# Fitting a minibinder to a DUF302 domain-containing protein

The surface covered here belongs to a DUF302 domain-containing protein from Sedimenticola. It consists of a helix, charged and polar at one end and less polar at the other, and the loop that follows. A 64-residue minibinder lays its second helix along it. All structures and outcomes here come from computation, and none from experiment.

Target sequence: MRLILFFLLLLPTGLSFAQTPITDVDSPIVIYQISDDYDAIRSNLEIAITGRGMLVSGVLHISDMLNRTAEDTGLANTFYDKAESFEFCNLKLSWQMSDAHPANLSICPLTVGIYSLQDQPGEVFLSYQRPVMLGEAREVEQALIELYEGIIQEAME

Starting binder: NPELIRKIIITRIKIIIQAEIVREMEEEGIDGEEDPFAYEVARTHLRDLKKRLKQLLDKYAALQ

This is the structural model for those sequences.
């Protein structure tokens, strides 16, 4: 009885894998892709941010802006089905960035992009900018990567 | 649909836990300690979880 129970528990634990990005290790933009519903991933993204003690301070509705302005600008949205940029802050990381160099302020707010493409229905993409900044910032750069990766991995669960 | 049911159960559990965290903050604030930012974050997280549960329940109902 104990052996059968341990056997069943071991099977699922050996098959779990984290998602990997579709971009190269040195890409300036890191991109993840998942087959799912946009609104489900969008909700999970919000949960992943607020569950880490942060608020979404703003959302840029990029595809809506492109669609609304296309006639006046002549710049048709031929790419996105839906596209949004989620803005948030982390006080400790902001302090560390400023401590490394005051110009690092320009990295704020932190953002994660979420989008779907007109020619790839059922696929959702999450992206962030690889942090590179001034000063003695290797520790805070790594902490930002870990934050983005944790948020995105949770959003894709 | 076992995966959908699993997500519903996990989300309900997360809501129960988060609601208790919010309740405890409210009681401690009455007792004289206050962190309005942490309280806003905790309440927002609870609201986000409830929104997700509604999405999952709507999807479940649509499959019946």
């Amino acid at each position: 009885m104990r052996l059968i129970l341990f056997f069943l528990l071991l099977l699922p634990t050996g098959l779990s894998f984290a998602q990997t990005p579709i971009t190269d290790v040195d890409s300036p933009i890191v991109i993840y892709q998942i087959s799912d519903d946009y609104d489900a991933i969008r909700s999970n993204l919000e949960i992943a941010i607020t569950g880490r003690g942060m608020l979404v301070s703003g959302v840029l509705h990029i595809s809506d802006m492109l669609n609304r302005t296309a006639e006046d600008t002549g710049l048709a949205n031929t790419f996105y089905d839906k596209a949004e940029s989620f803005e948030f802050c982390n006080l400790k990381l902001s302090w560390q960035m400023s401590d490394a160099h005051p110009a690092n302020l320009s990295i704020c707010p932190l953002t994660v992009g979420i989008y779907s493409l007109q020619d790839q229905p059922g696929e959702v993409f999450l992206s962030y900018q690889r942090p590179v900044m001034l000063g003695e910032a290797r520790e805070v750069e790594q902490a930002l990567i870990e934050l983005y990766e944790g948020i995105i991995q949770e959003a894709m669960e | 649909n076992p995966e959908l049911i699993r997500k519903i159960i996990i989300t309900r559990i997360k809501i129960i836990i988060q609601a208790e965290i919010v309740r405890e903050m409210e009681e401690e604030g009455i007792d004289g300690e206050e962190d309005p930012f942490a309280y806003e974050v905790a309440r927002t997280h609870l609201r986000d979880l409830k929104k997700r549960l509604k999405q999952l329940l709507d999807k479940y109902a649509a499959l019946q």

The site runs from target D39 to G51 in the helix and from G53 to L55 in the loop. Every mutation is in the binder, and each trial is compared with the parent, the best design so far.

## Trial 1: L49→F

Binder L49 rests against target I47. Phenylalanine here is predicted to destabilize the complex severely. The model cannot place the variant reliably, perhaps because a rigid ring does not fit the space leucine fills.

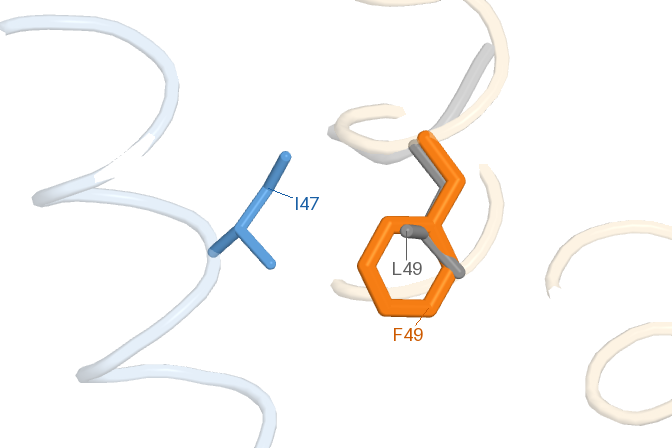
L49→F overlaid on the parent's pose beside target I47, with the old side chain gray, the new one orange and target residues blue. Throughout, dashed lines are the polar contacts of just the one model drawn; the text follows the consensus of the predictions, so the two can differ.

## Trial 2: F37→Q and V41→Y

Binder F37 and V41 both cover target L55, and V41 also meets target G53. By the model, this pair makes binding far less likely, and no dependable pose emerges. Glutamine may give up nonpolar contact, or tyrosine may crowd the loop.

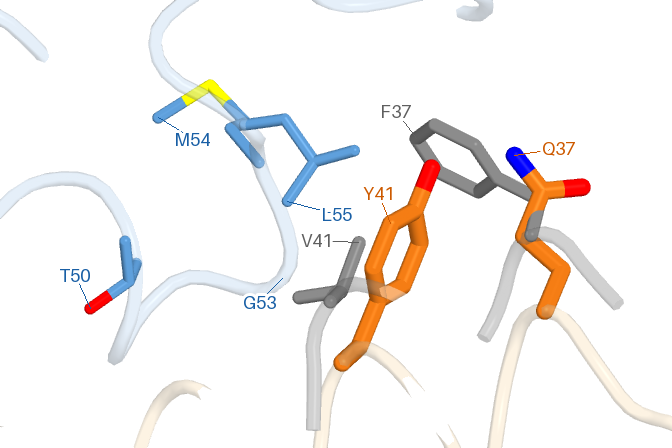
V41→Y and F37→Q with target T50, G53, M54 and L55.

## Trial 3: H45→R

Binder H45 nestles against target I47, T50 and G51, hydrogen bonding to T50 and the G51 backbone. Arginine is expected to reduce affinity sharply.

R45 still touches T50 and G51, bonds to the I47 backbone and forms a salt bridge with target E154. However, histidine's hydrogen bonds are gone, as are those from binder D48 to target T50 and binder Q55 to the target D39 backbone. The new salt bridge apparently cannot repay these losses.

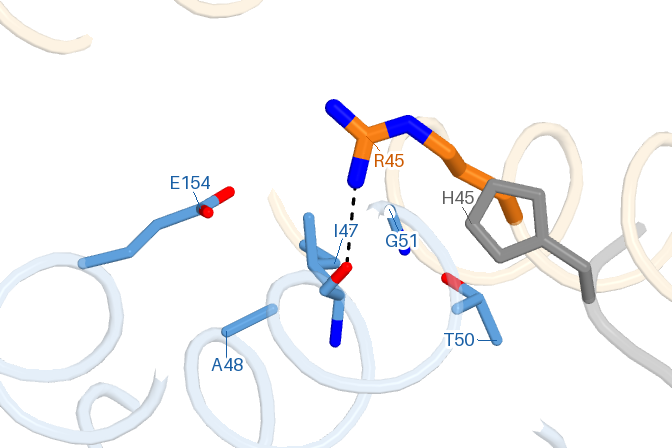
H45→R with target I47, A48, T50, G51 and E154.

## Trial 4: F37→Q and R52→H

Binder F37 contacts target L55, while binder R52 lies along target A40 and I47 and hydrogen bonds to N44. The predicted complex is far less stable, and its arrangement is uncertain. Histidine may lack arginine's reach, but F37→Q could also be responsible.

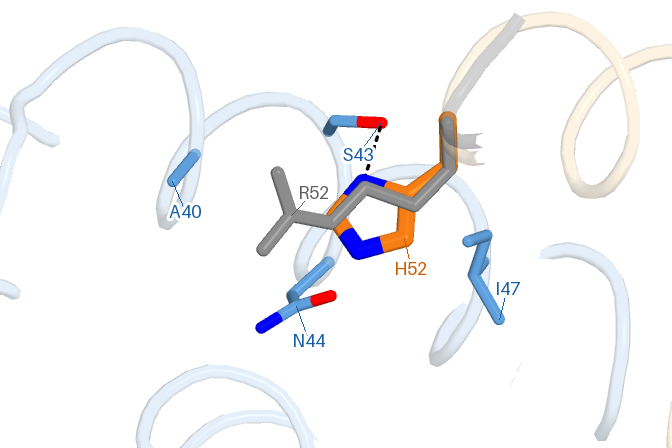
R52→H with target A40, S43, N44 and I47.

## Trial 5: F37→V and R52→Q

These mutations replace the ring on target L55 and the arginine spanning target A40, N44 and I47. Expected affinity falls steeply, leaving no trustworthy pose. Valine stays nonpolar and glutamine can still hydrogen bond, so size may matter at either position.

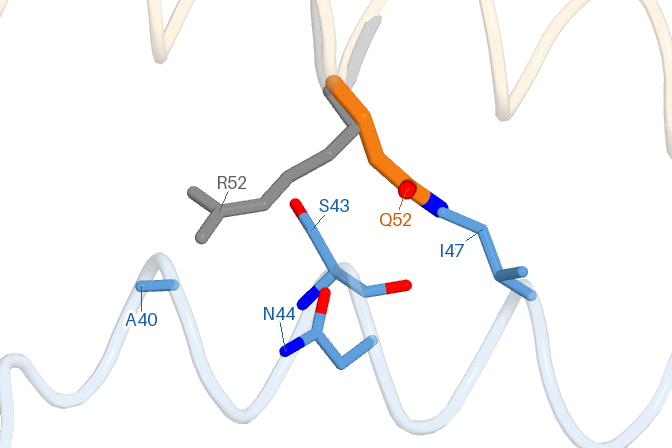
R52→Q overlaid on the parent's pose, with target A40, S43, N44 and I47.

## Trial 6: F37→D and H45→R

Binder F37 touches target L55, and binder H45 bonds to target T50 and G51. The model finds this variant much less likely to bind and cannot settle on a placement. H45→R was damaging alone, so the cost of putting aspartate near a leucine remains unknown.

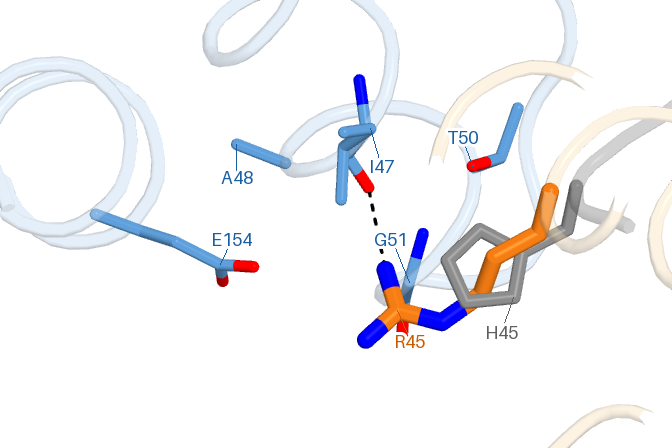
H45→R with target I47, A48, T50, G51 and E154.

## Trial 7: E40→L and L49→G

Binder E40 leans on target L55, and binder L49 on target I47. A large destabilization is predicted, with no reliable pose. Leucine would seem to suit L55, but glycine removes a side chain and tends to loosen helices, making it the likelier suspect.

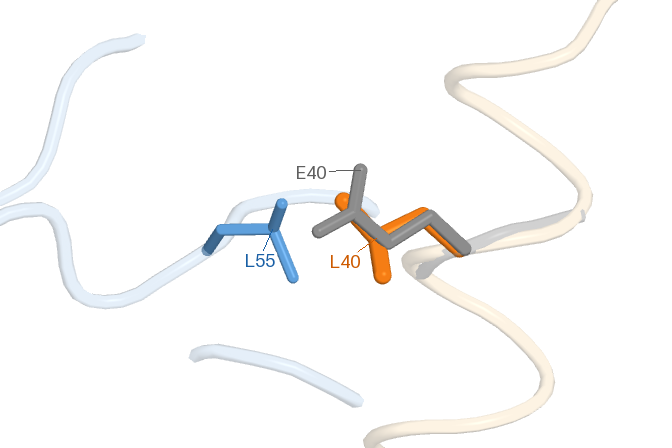
E40→L overlaid on the parent's pose, with target L55.

## Trial 8: T11→I

Binder T11, in the first helix, has no consistent contact with the target. Isoleucine is expected to enhance affinity, and this variant becomes the parent.

I11 grazes target I47, and binder D48 now rests against target E46. Trading a hydroxyl for hydrocarbon may extend the nonpolar cover around I47, or help seat the binder's helices together.

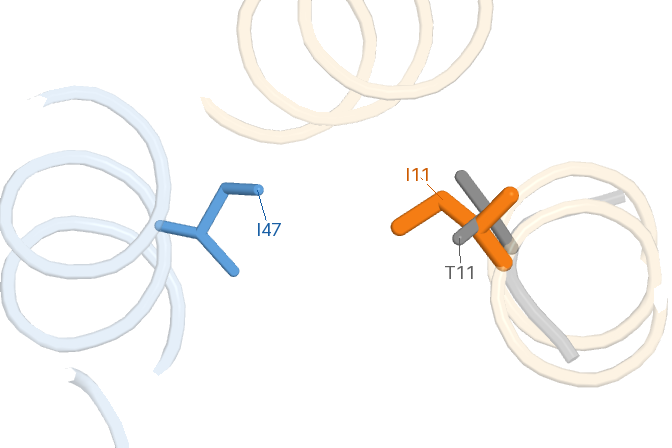
T11→I with target I47.

## Trial 9: R6→Y and D48→M

Binder R6 makes no lasting target contact. Binder D48 touches target E46 and I47 and hydrogen bonds to T50, with its negative charge close to that of E46. Predicted affinity is essentially unchanged, so the parent stays.

Y6 also stays clear of the target. M48 touches E46 but cannot keep the hydrogen bond, and binder T44 loses contact with target T50. These losses may offset the relief from charge repulsion.

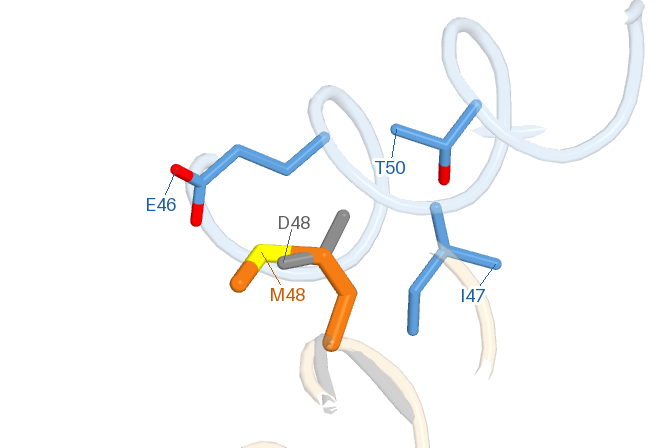
D48→M with target E46, I47 and T50.

## Trial 10: L49→G

Binder L49, which contacts target I47, now changes alone. By the model, binding becomes far less likely, and the binder has no well-defined position. Lost packing and a more flexible helix are both plausible causes. This could account for trial 7 without involving E40→L.

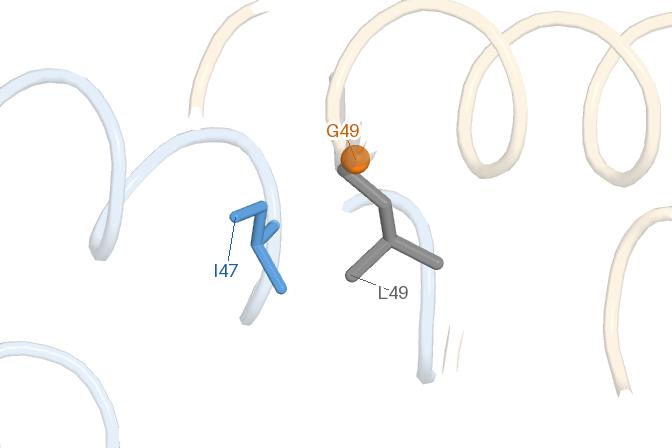
L49→G overlaid on the parent's pose, with target I47.

## Trial 11: K7→E

Binder K7, in the first helix, only brushes target D36. Reversing its charge is predicted to destabilize the complex greatly, and no convincing pose remains. Repulsion from D36 may contribute, though so faint a contact hardly explains so large an effect.

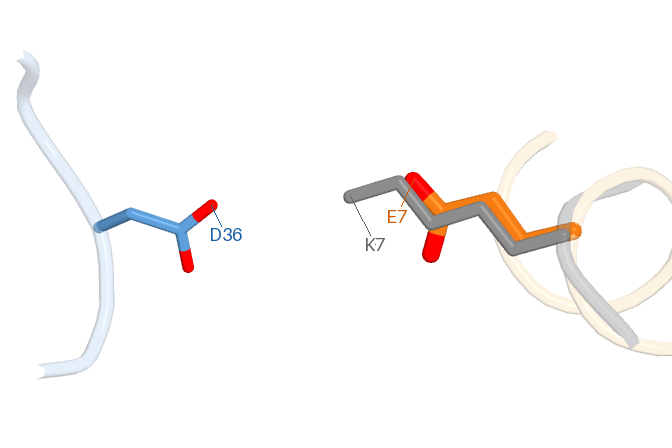
K7→E overlaid on the parent's pose, with target D36.

## Trial 12: A38→E

Binder A38 sits in the second helix without regularly touching the target. Glutamate leaves the complex about as stable as before in the model, and the parent is retained. E38 makes no regular contact either, which probably explains why its charge is tolerated.

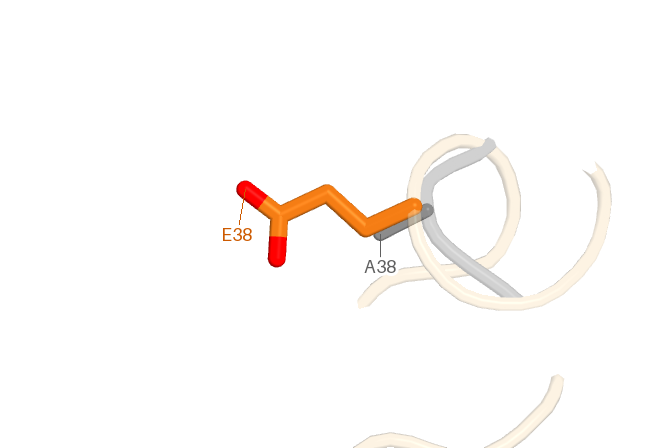
A38→E, with no target residue close enough to be drawn.

## Trial 13: E40→R and D48→N

Binder E40 rests on target L55, and binder D48 bonds to target T50 while sitting near negative E46. Together the mutations are predicted to stabilize the complex, and both pass into the new parent.

R40 only skims L55. N48 keeps the bond to T50, still touches E46 and adds a hydrogen bond to the E46 backbone. An amide plausibly removes repulsion while preserving the bonding that methionine could not, though neither mutation is tested alone.

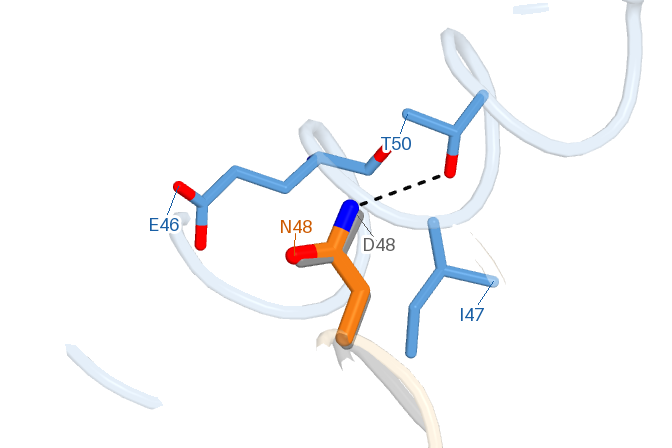
D48→N with target E46, I47 and T50.

## Trial 14: I11→Y and Q55→N

Binder I11 lightly touches target I47, and binder Q55 hydrogen bonds to target S43 and the D39 backbone. The pair is expected to reduce affinity.

Y11 grazes target N44 and I47, while N55 holds no steady contact. Asparagine, a carbon shorter than glutamine, probably falls short of its partners, although tyrosine may share the blame.

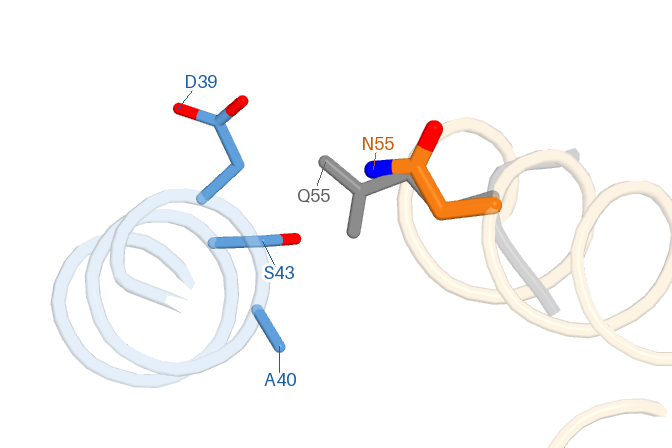
Q55→N with target D39, A40 and S43.

## Trial 15: L49→I and Q55→S

Binder L49 sits against target I47, and binder Q55 bonds to target D39 and S43. The model rates this variant less likely to bind.

I49 makes only glancing contact with I47, S55 loses glutamine's bonds, and binder N48 loses its bond to the target E46 backbone. Isoleucine's different branching and serine's short reach could each contribute.

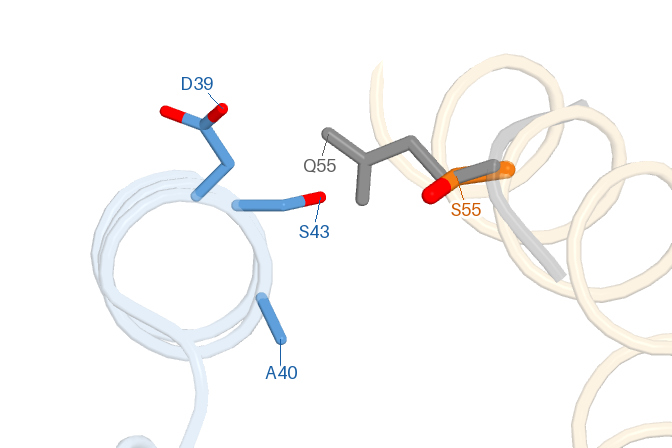
Q55→S with target D39, A40 and S43.

## Trial 16: L49→F

Binder L49 still contacts target I47 in a parent that now carries I11, R40 and N48. Phenylalanine again brings a steep drop in expected affinity, with no credible pose. Taken with glycine and isoleucine, this suggests that the position needs leucine's shape as well as a nonpolar side chain.

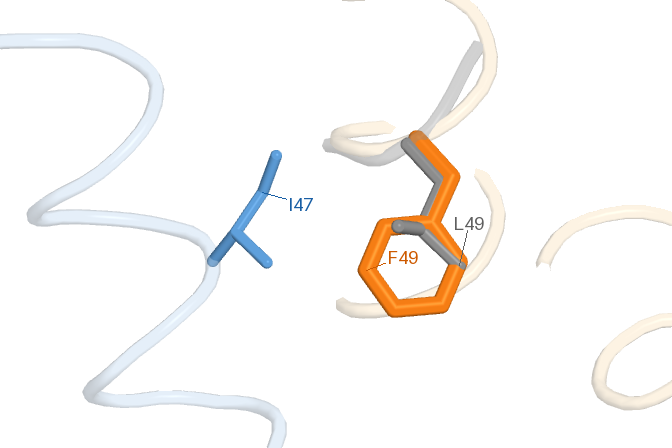
L49→F overlaid on the parent's pose, with target I47.

## Trial 17: I11→Y and H45→T

Binder I11 brushes target I47, while binder H45 touches I47 and bonds to target T50 and G51. The complex is predicted to be much less stable, and its geometry is unresolved. Threonine is probably too short to replace histidine, but the tyrosine's share cannot be separated.

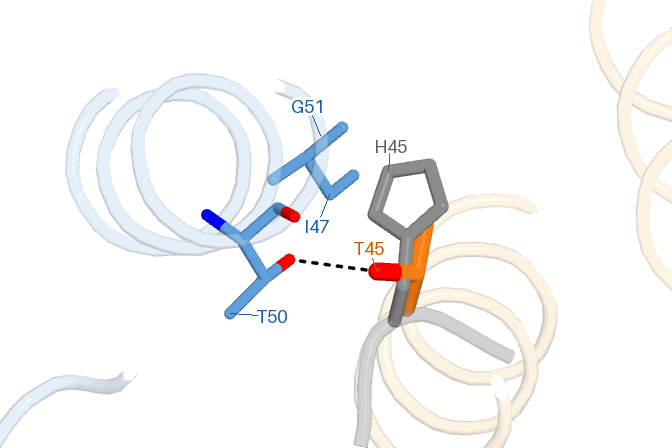
H45→T with target I47, T50 and G51.

## The final design

The best design comes from trial 13 and carries T11→I, E40→R and D48→N. Its interface is modelled with confidence, and it is expected to bind more tightly than the starting design.

Final binder: NPELIRKIIIIRIKIIIQAEIVREMEEEGIDGEEDPFAYRVARTHLRNLKKRLKQLLDKYAALQ

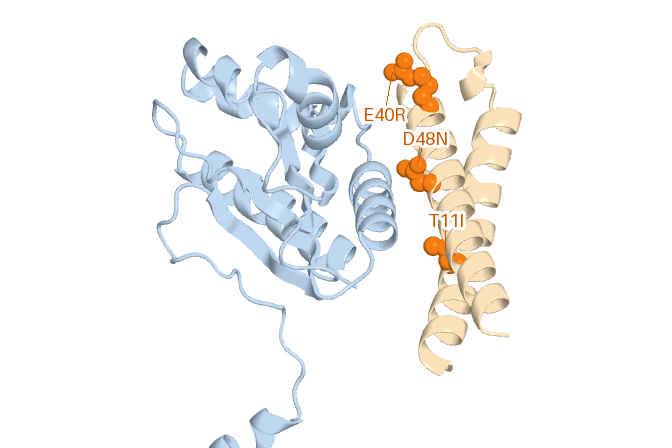
The whole final complex, with the target pale blue, the binder pale orange and side chains that differ from the start as orange spheres.

## What this target wants

Around target I47, the predictions favor closely fitted nonpolar contact: leucine at binder position 49, supported by isoleucine at 11. Beside target T50, they favor histidine at 45 and a neutral amide at 48, the latter gained alongside arginine at 40.

At the polar end, the favored designs keep long side chains: binder R52 reaches target N44, and binder Q55 reaches target D39 and S43. At the loop, binder F37, V41 and T44 cover target L55. The evidence for 37, 41, 52 and 55 comes only from paired mutations, while T44 and binder K51, which forms a salt bridge with target E46, are untested.

The predictions argue against phenylalanine or glycine at binder position 49, arginine at 45 and glutamate at 7. More tentatively, they discourage shortening the side chain at 55 or leaving a negative charge at 48, next to target E46.